Antibody side chains at a helical surface of VapC

How does an antibody grip a surface that is both greasy and charged? The target here, the bacterial ribonuclease VapC, presents a mostly helical site where aromatic rings lie among acidic and basic side chains. Covering a nonpolar group releases water favorably, while covering a charge carries a cost unless a partner replaces the lost water.

The target sequence is: MNFLCDTNIISEVMKPSPHPKVEQWFDAQRSIRLSVVSVEEIYYGLAYKRAERQLQWFEKFLFYRGEVVSLTSEIAEHAGNLRGELRRKGITRSQADMFIAATAIIHDLILVTRNISDFEHCELRLFNPFTQSQPPELTTPIG

The starting antibody Fv is: VH: QVQLVQSGAEVKKPGASVKVSCKAFGYDFSSDVIHWVRQAPGQGLEWVGWIKIDNGETNYAQKFQGRVTMTRDTSISTAYMELSRLRSDDTAVYYCARQDRKLLVMDIWGQGTMVTVSS VL: DIQMTQSPSSVSASVGDRVTIACRASESTDSELNWYQQRPGKAPQLLIYANDELHSGVPSRFSGSGSGTDFTLTINSLQPEDFATYYCQQDDPGNPTFGGGTKLEIK

Here is the predicted structure of the unmutated complex.
Amino acid sequence: MNFLCDTNIISEVMKPSPHPKVEQWFDAQRSIRLSVVSVEEIYYGLAYKRAERQLQWFEKFLFYRGEVVSLTSEIAEHAGNLRGELRRKGITRSQADMFIAATAIIHDLILVTRNISDFEHCELRLFNPFTQSQPPELTTPIG
Amino acid sequence: QVQLVQSGAEVKKPGASVKVSCKAFGYDFSSDVIHWVRQAPGQGLEWVGWIKIDNGETNYAQKFQGRVTMTRDTSISTAYMELSRLRSDDTAVYYCARQDRKLLVMDIWGQGTMVTVSS
Amino acid sequence: DIQMTQSPSSVSASVGDRVTIACRASESTDSELNWYQQRPGKAPQLLIYANDELHSGVPSRFSGSGSGTDFTLTINSLQPEDFATYYCQQDDPGNPTFGGGTKLEIK
């Protein structure tokens, strides 16, 4: 199962008392993929709050468990097209969210997020570990 | 319950090699980071290195570079540390330790393996 | 490599005493500090992580403090089970290193 974590999932596990379902799902993953956009957003928030302890945790997390997915020209093209097409339909989305959505689409990943509504109409698979027990589709081997 | 169980004590001659095993029980070992730490008799703790179980990536303390090899066999939930060209000052208890996935610190330690190097 | 210097190397104290153990980094570190307790003949056990966070099950008489280069472990009202050796460890993800240890002995 191939997931891409949105910023709010990583932010949740950095809290003193994370939501139990999110924590359980997060701990079960072998490694955690996140967009370089989410890396920027997390560093921004930690720098703003001067949250040195959380910064140390995040740097260790990236080193040991994190897999950062870079932005490419292909992802940027897809993100721009997606954001422009949605705007033509009256739906305004942030640039950051569309970079994250495009990253998940191009790499064929399930986007893990609390904010399902921010990614509706993006034609990608979504999973909200705050409310859902299982991701949308799992293929298991016949054992 | 979660635990790490190490292989038994070893006595080796200088120049030989030793391979210590560390078997995980009670949990899914496959995405761990396993550290190795040694302690000479009457001395403090010395970090040897770590291995990421999922991909075999290793990082060794400079002192051991070229003499230590860390490997794993996920089918039997076991990590290994091999130290070659043994010297008398390699006599120590060798510990394996699991890195907690949330706290990212060494939280569960094996019982230790005494390796004695004497002629 | 960041070298960690612990002081004192040993300390004698009585049950009920307050003890402070120091740990100094050779350079200002961006990494955090952990503390381990090792009883004779046993493996080390995690006591404090992230400078001052108590590990699960550790009594509140233990506390950690410090930042930068200077860190301390404080034990209030020593109990018989606290007589052990204590190690600090800076947790740079690429190269964790331990202090030399402090042996806490019964007076």

Residues are numbered sequentially along each chain, without a standard antibody numbering scheme. Every structure here is a computed prediction, and every outcome comes from scoring its interface rather than from measurement.

Q: Heavy-chain Ser31 sits in CDR-H1. What happens when S31G removes its side chain?

A: Predicted binding is greatly improved, and this variant becomes the best design so far. Serine rests against the target's Arg30, which glycine only grazes, and light-chain Pro93 loses a backbone hydrogen bond to target Tyr64. These losses do not explain the gain. Glycine may relieve crowding, or allow a backbone shape that is harder for other residues to adopt.

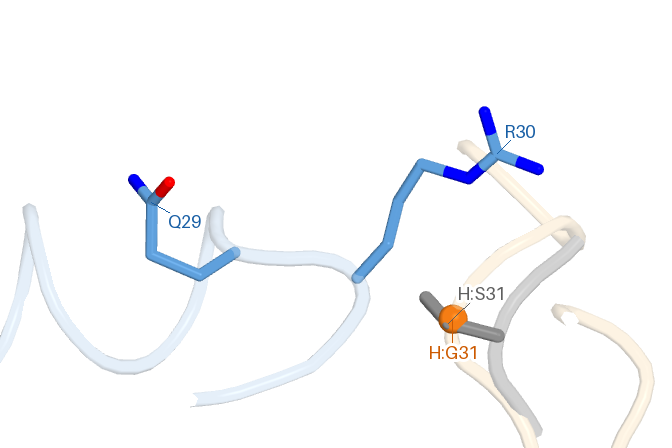
Heavy-chain S31G is shown beside target Gln29 and Arg30, with the old side chain gray, the new one orange and the target's residues blue. The close-ups each come from a single predicted structure, whose polar contacts are dashed; the description keeps to bonds found in a majority of the models.

Q: What does a negative charge do in CDR-H3, with heavy-chain L103D?

A: It is predicted to impair binding, so leucine stays. Both side chains lie at the very edge of contact with target Lys60, and the aspartate forms no salt bridge with it. The contacts leave the result unexplained, although leucine might help support the loop.

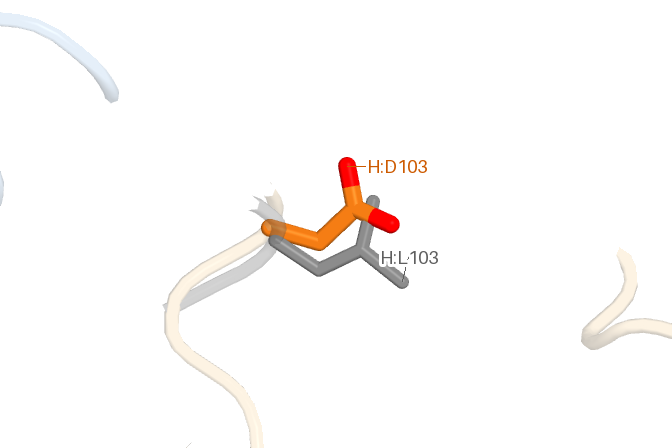
Heavy-chain L103D is shown with no target residue near enough to draw.

Q: Back in CDR-H1, how does an aromatic ring fare, with heavy-chain G31Y?

A: This variant is predicted to bind far worse, and glycine is kept. Where glycine hardly reaches target Arg30, tyrosine lies against Ala28, Gln29 and Arg30 and hydrogen-bonds to the Ala28 backbone. Heavy-chain Lys102 also gains packing and a salt bridge with target Asp27, while heavy-chain Leu104 loses contact with target Arg65. Added contacts need not make a better design. Since glycine outperforms both serine and tyrosine, this position probably needs either space or backbone freedom.

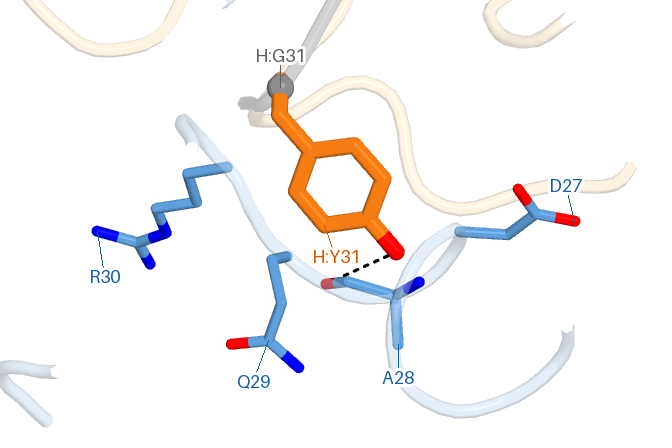
Heavy-chain G31Y is shown with target Asp27, Ala28, Gln29 and Arg30.

Q: What follows when heavy-chain K102I trades a charge in CDR-H3 for a branched hydrocarbon?

A: The variant is superior by the score, and K102I joins S31G in the best design so far. Lysine forms a salt bridge with target Glu23. Isoleucine gives that up and nestles against target Val13, Glu23, Phe26 and Asp27, keeping the backbone hydrogen bond to Trp57. Covering the nonpolar valine and phenylalanine is plausibly worth more than an ion pair that must compete with water.

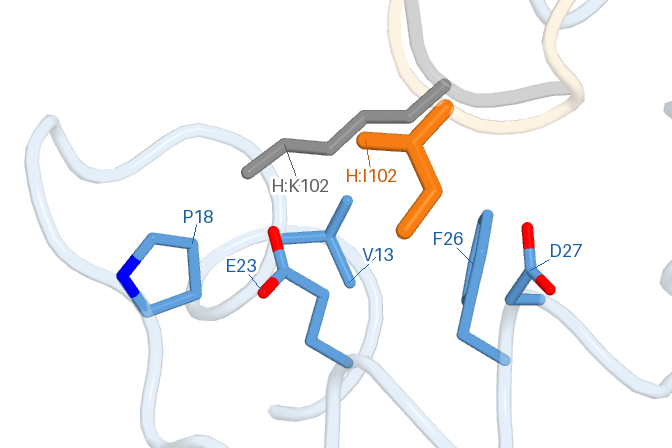
Heavy-chain K102I is shown among target Val13, Pro18, Glu23, Phe26 and Asp27.

Q: In the same loop, what does heavy-chain Q99L do?

A: It is predicted to improve binding and is carried forward with S31G+K102I. Glutamine and leucine both lie against target Tyr64, but with leucine present, heavy-chain His35 also packs against that tyrosine and hydrogen-bonds to it. Light-chain Pro93 gains contact with target Lys60 as well. A nonpolar neighbor may suit the tyrosine ring better than an amide does, helping it settle among the surrounding antibody residues.

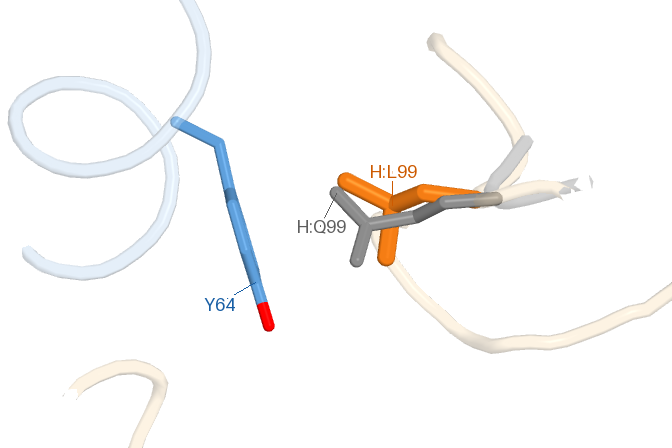
Heavy-chain Q99L is shown next to target Tyr64.

Q: Turning to CDR-L1, what comes of light-chain E32F?

A: Predicted binding is essentially unchanged, so glutamate remains. Glutamate touches target Gln56 and forms a salt bridge with Lys60, whereas phenylalanine spreads across Arg53, Gln56, Trp57 and Lys60. Heavy-chain Leu104 adds a backbone hydrogen bond to target Lys60. The new contacts seem roughly to repay the lost charge pair.

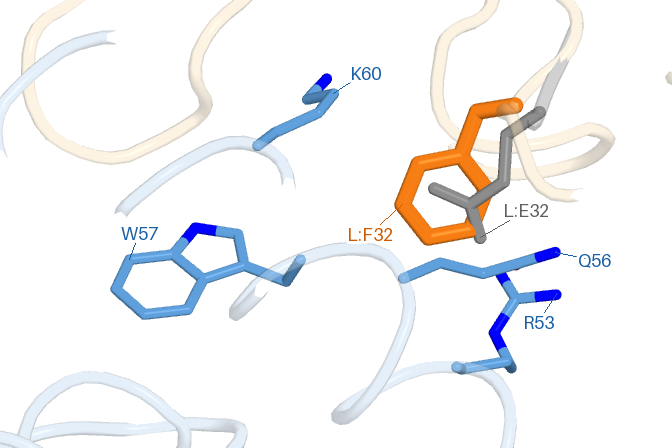
Light-chain E32F is shown with target Arg53, Gln56, Trp57 and Lys60.

Q: What if heavy-chain V33Y enlarges a side chain in CDR-H1?

A: Predicted binding is reduced, and valine is retained. Both residues contact target Tyr64, and the new tyrosine also hydrogen-bonds to its backbone. Other gains include a salt bridge from heavy-chain Asp28 to target Arg30. However, heavy-chain His35 and Trp50 stop packing against target Tyr64, and heavy-chain Lys52 loses its hydrogen bond to the backbone of target Phe63. The larger ring appears to disrupt an arrangement that valine leaves room for.

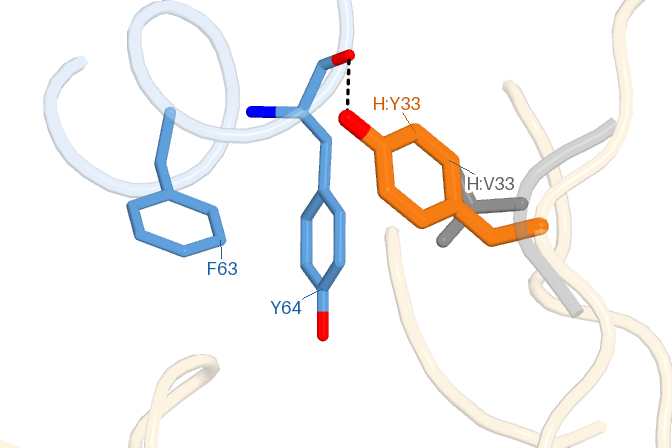
Heavy-chain V33Y is shown beside target Phe63 and Tyr64.

Q: How does CDR-L3 respond to a stiffer backbone, with light-chain G94P?

A: The variant is about level by the score and is not adopted. Proline leans on target Phe63, which glycine scarcely reaches, and heavy-chain Leu104 gains a backbone hydrogen bond to target Lys60. Meanwhile, heavy-chain His35 loses its hold on target Tyr64, and heavy-chain Asp54 its packing against target Arg30. Gains and losses may cancel.

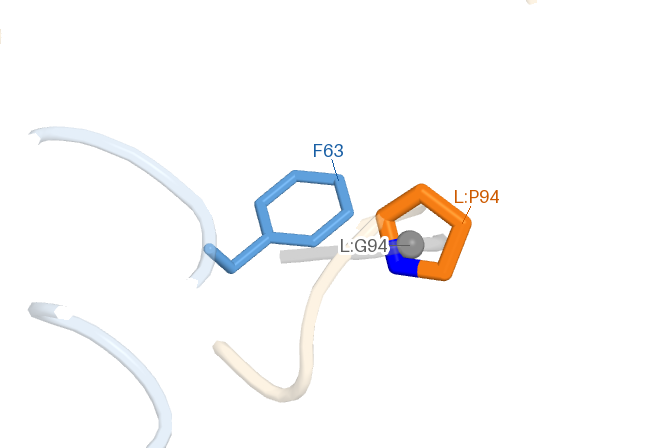
Light-chain G94P is shown next to target Phe63.

Q: Does the type of ring matter in CDR-H2, with heavy-chain W50Y?

A: The substitution makes little difference to predicted binding, and tryptophan stays. Either ring lies against target Phe63 and Tyr64, and the variant adds a backbone hydrogen bond from heavy-chain Leu104 to target Lys60. Both aromatic faces seem able to do the job.

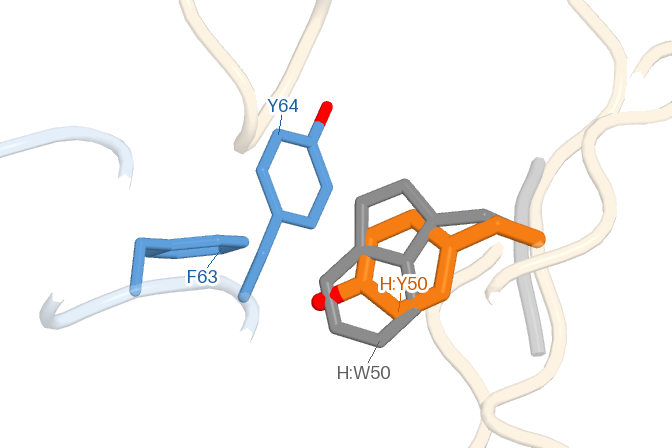
Heavy-chain W50Y is shown with target Phe63 and Tyr64.

Q: What happens in CDR-L3 with light-chain P93Y?

A: This variant is inferior by the score, so proline is kept. Proline fits against target Lys60, Phe63 and Tyr64, while tyrosine leaves them to contact and hydrogen-bond with Glu59. Light-chain Asp91 picks up packing and a hydrogen bond with target Tyr64, but heavy-chain His35 loses its own hydrogen bond there. Reaching the glutamate is probably a poor exchange for proline's compact fit against the aromatic pair.

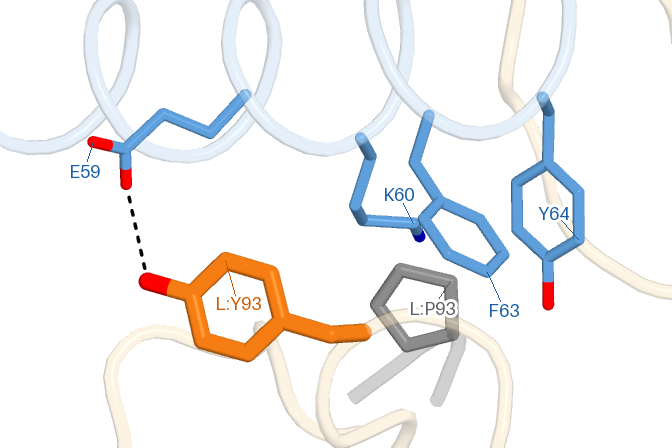
Light-chain P93Y is shown among target Glu59, Lys60, Phe63 and Tyr64.

Q: And what of a polar ring in CDR-L1, with light-chain E32H?

A: It is predicted to bind about as well as the best design so far, which keeps glutamate. In place of the salt bridge, histidine hydrogen-bonds to target Gln56, Lys60 and the Arg53 backbone, and lies against Gln56, Trp57 and Lys60. Neighbors shift too: light-chain Ala50 gains packing with target Arg53, while light-chain Asp30 loses its backbone hydrogen bond to target Gln56. Quite different chemistries apparently serve comparably here.

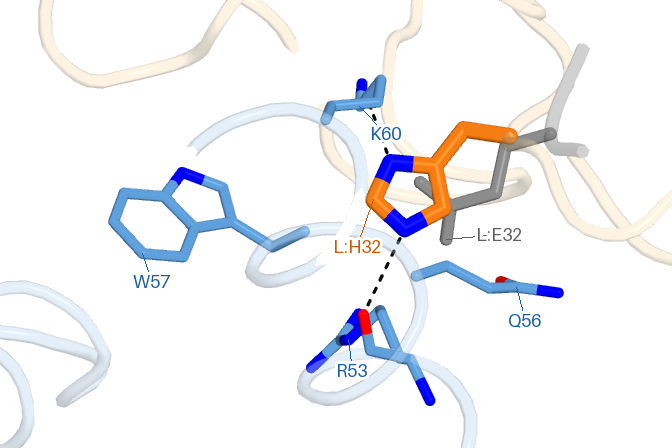
Light-chain E32H is shown with target Arg53, Gln56, Trp57 and Lys60.

Q: Returning to CDR-H3, what does heavy-chain I102Y bring?

A: It is predicted to impair binding, and isoleucine holds its place. Tyrosine keeps contact with target Val13 and Glu23, reaches Pro18, and hydrogen-bonds to the backbones of Val13 and Lys15. The backbone bond to Trp57 survives, but packing against Phe26 and Asp27 is lost. Lysine also misses Phe26, suggesting that isoleucine's fit against that ring contributes to its advantage over both.

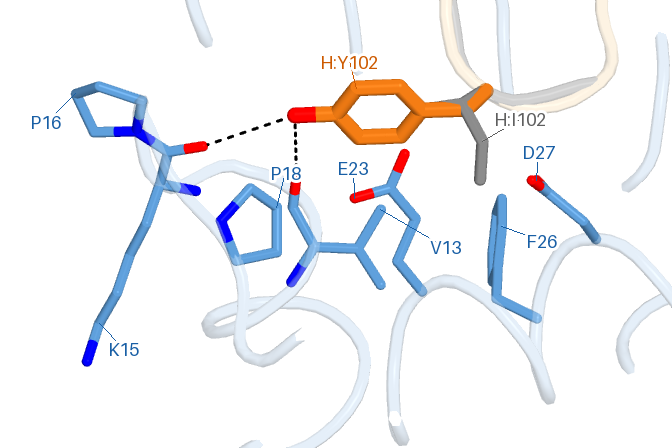
Heavy-chain I102Y is shown among target Val13, Lys15, Pro16, Pro18, Glu23, Phe26 and Asp27.

Q: What does lengthening an acid in CDR-L1 do, with light-chain D30E?

A: Predicted binding hardly moves, and aspartate remains. Both residues hydrogen-bond to target Gln56 through their own backbone, which likely explains why side-chain length matters little. Light-chain Ala50 loses a backbone hydrogen bond to target Arg53 at no evident cost.

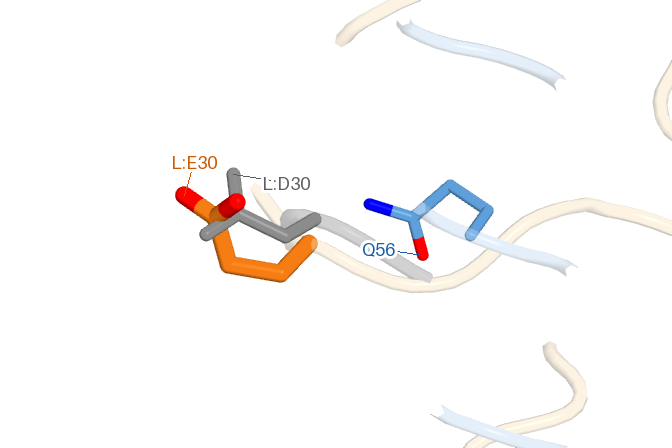
Light-chain D30E is shown beside target Gln56.

Q: How does an added acid fare in CDR-L3, with light-chain G94E?

A: The variant is neither clearly superior nor inferior by the score, so glycine stays. Glutamate makes fuller contact with target Phe63, while light-chain Ala50 loses its backbone hydrogen bond to target Arg53. As with proline, reaching that ring from here brings no net predicted benefit.

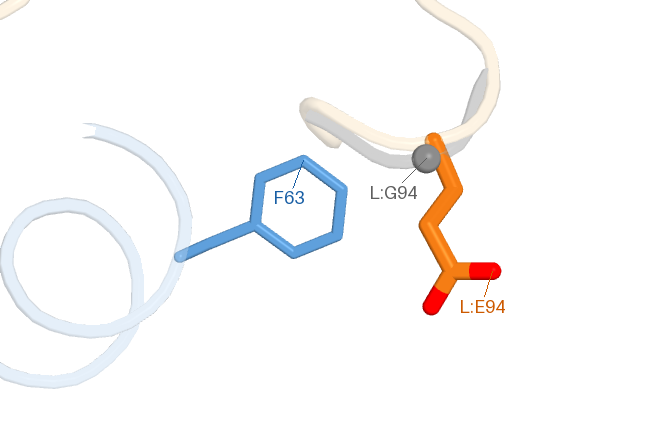
Light-chain G94E is shown next to target Phe63.

The best design overall carries heavy-chain S31G+Q99L+K102I and an unchanged light chain. It is predicted to bind far better than the start, and its interface is modelled with confidence.

Its sequence is: VH: QVQLVQSGAEVKKPGASVKVSCKAFGYDFSGDVIHWVRQAPGQGLEWVGWIKIDNGETNYAQKFQGRVTMTRDTSISTAYMELSRLRSDDTAVYYCARLDRILLVMDIWGQGTMVTVSS VL: DIQMTQSPSSVSASVGDRVTIACRASESTDSELNWYQQRPGKAPQLLIYANDELHSGVPSRFSGSGSGTDFTLTINSLQPEDFATYYCQQDDPGNPTFGGGTKLEIK

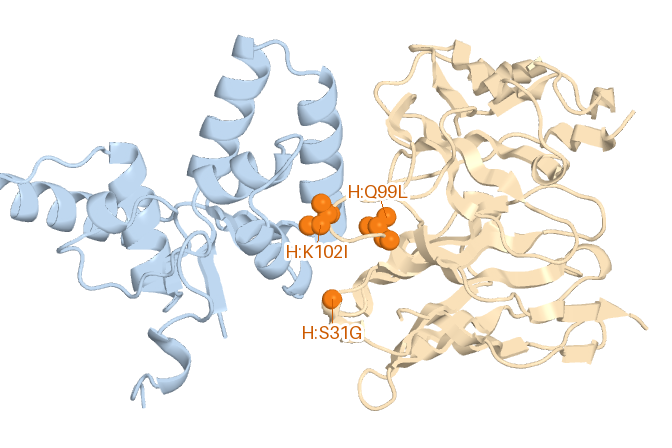
The whole final complex is shown with the target pale blue, the antibody pale orange and the side chains that differ from the start as orange spheres.

What, then, does VapC want from a binder? The predictions favor close, largely nonpolar packing around target Phe63 and Tyr64. That means leucine at heavy-chain position 99, a small valine at 33 and an aromatic ring at 50, supported by hydrogen bonds from heavy-chain His35 and Lys52 and by the compact light-chain Pro93. They also favor isoleucine at heavy-chain position 102, against target Val13 and Phe26, and glycine at heavy-chain position 31.

In the model, heavy-chain Leu104 covers target Trp57 and Phe61, while light-chain Asp52, Glu53 and Asp91 pair with target Arg53 or Lys60, though no variant tests these positions. Light-chain positions 30, 32 and 94 tolerate the substitutions tried. The predictions disfavor aspartate at heavy-chain position 103, and tyrosine at heavy-chain positions 31, 33 and 102 or light-chain position 93, even though each of those tyrosines offers new hydrogen bonding.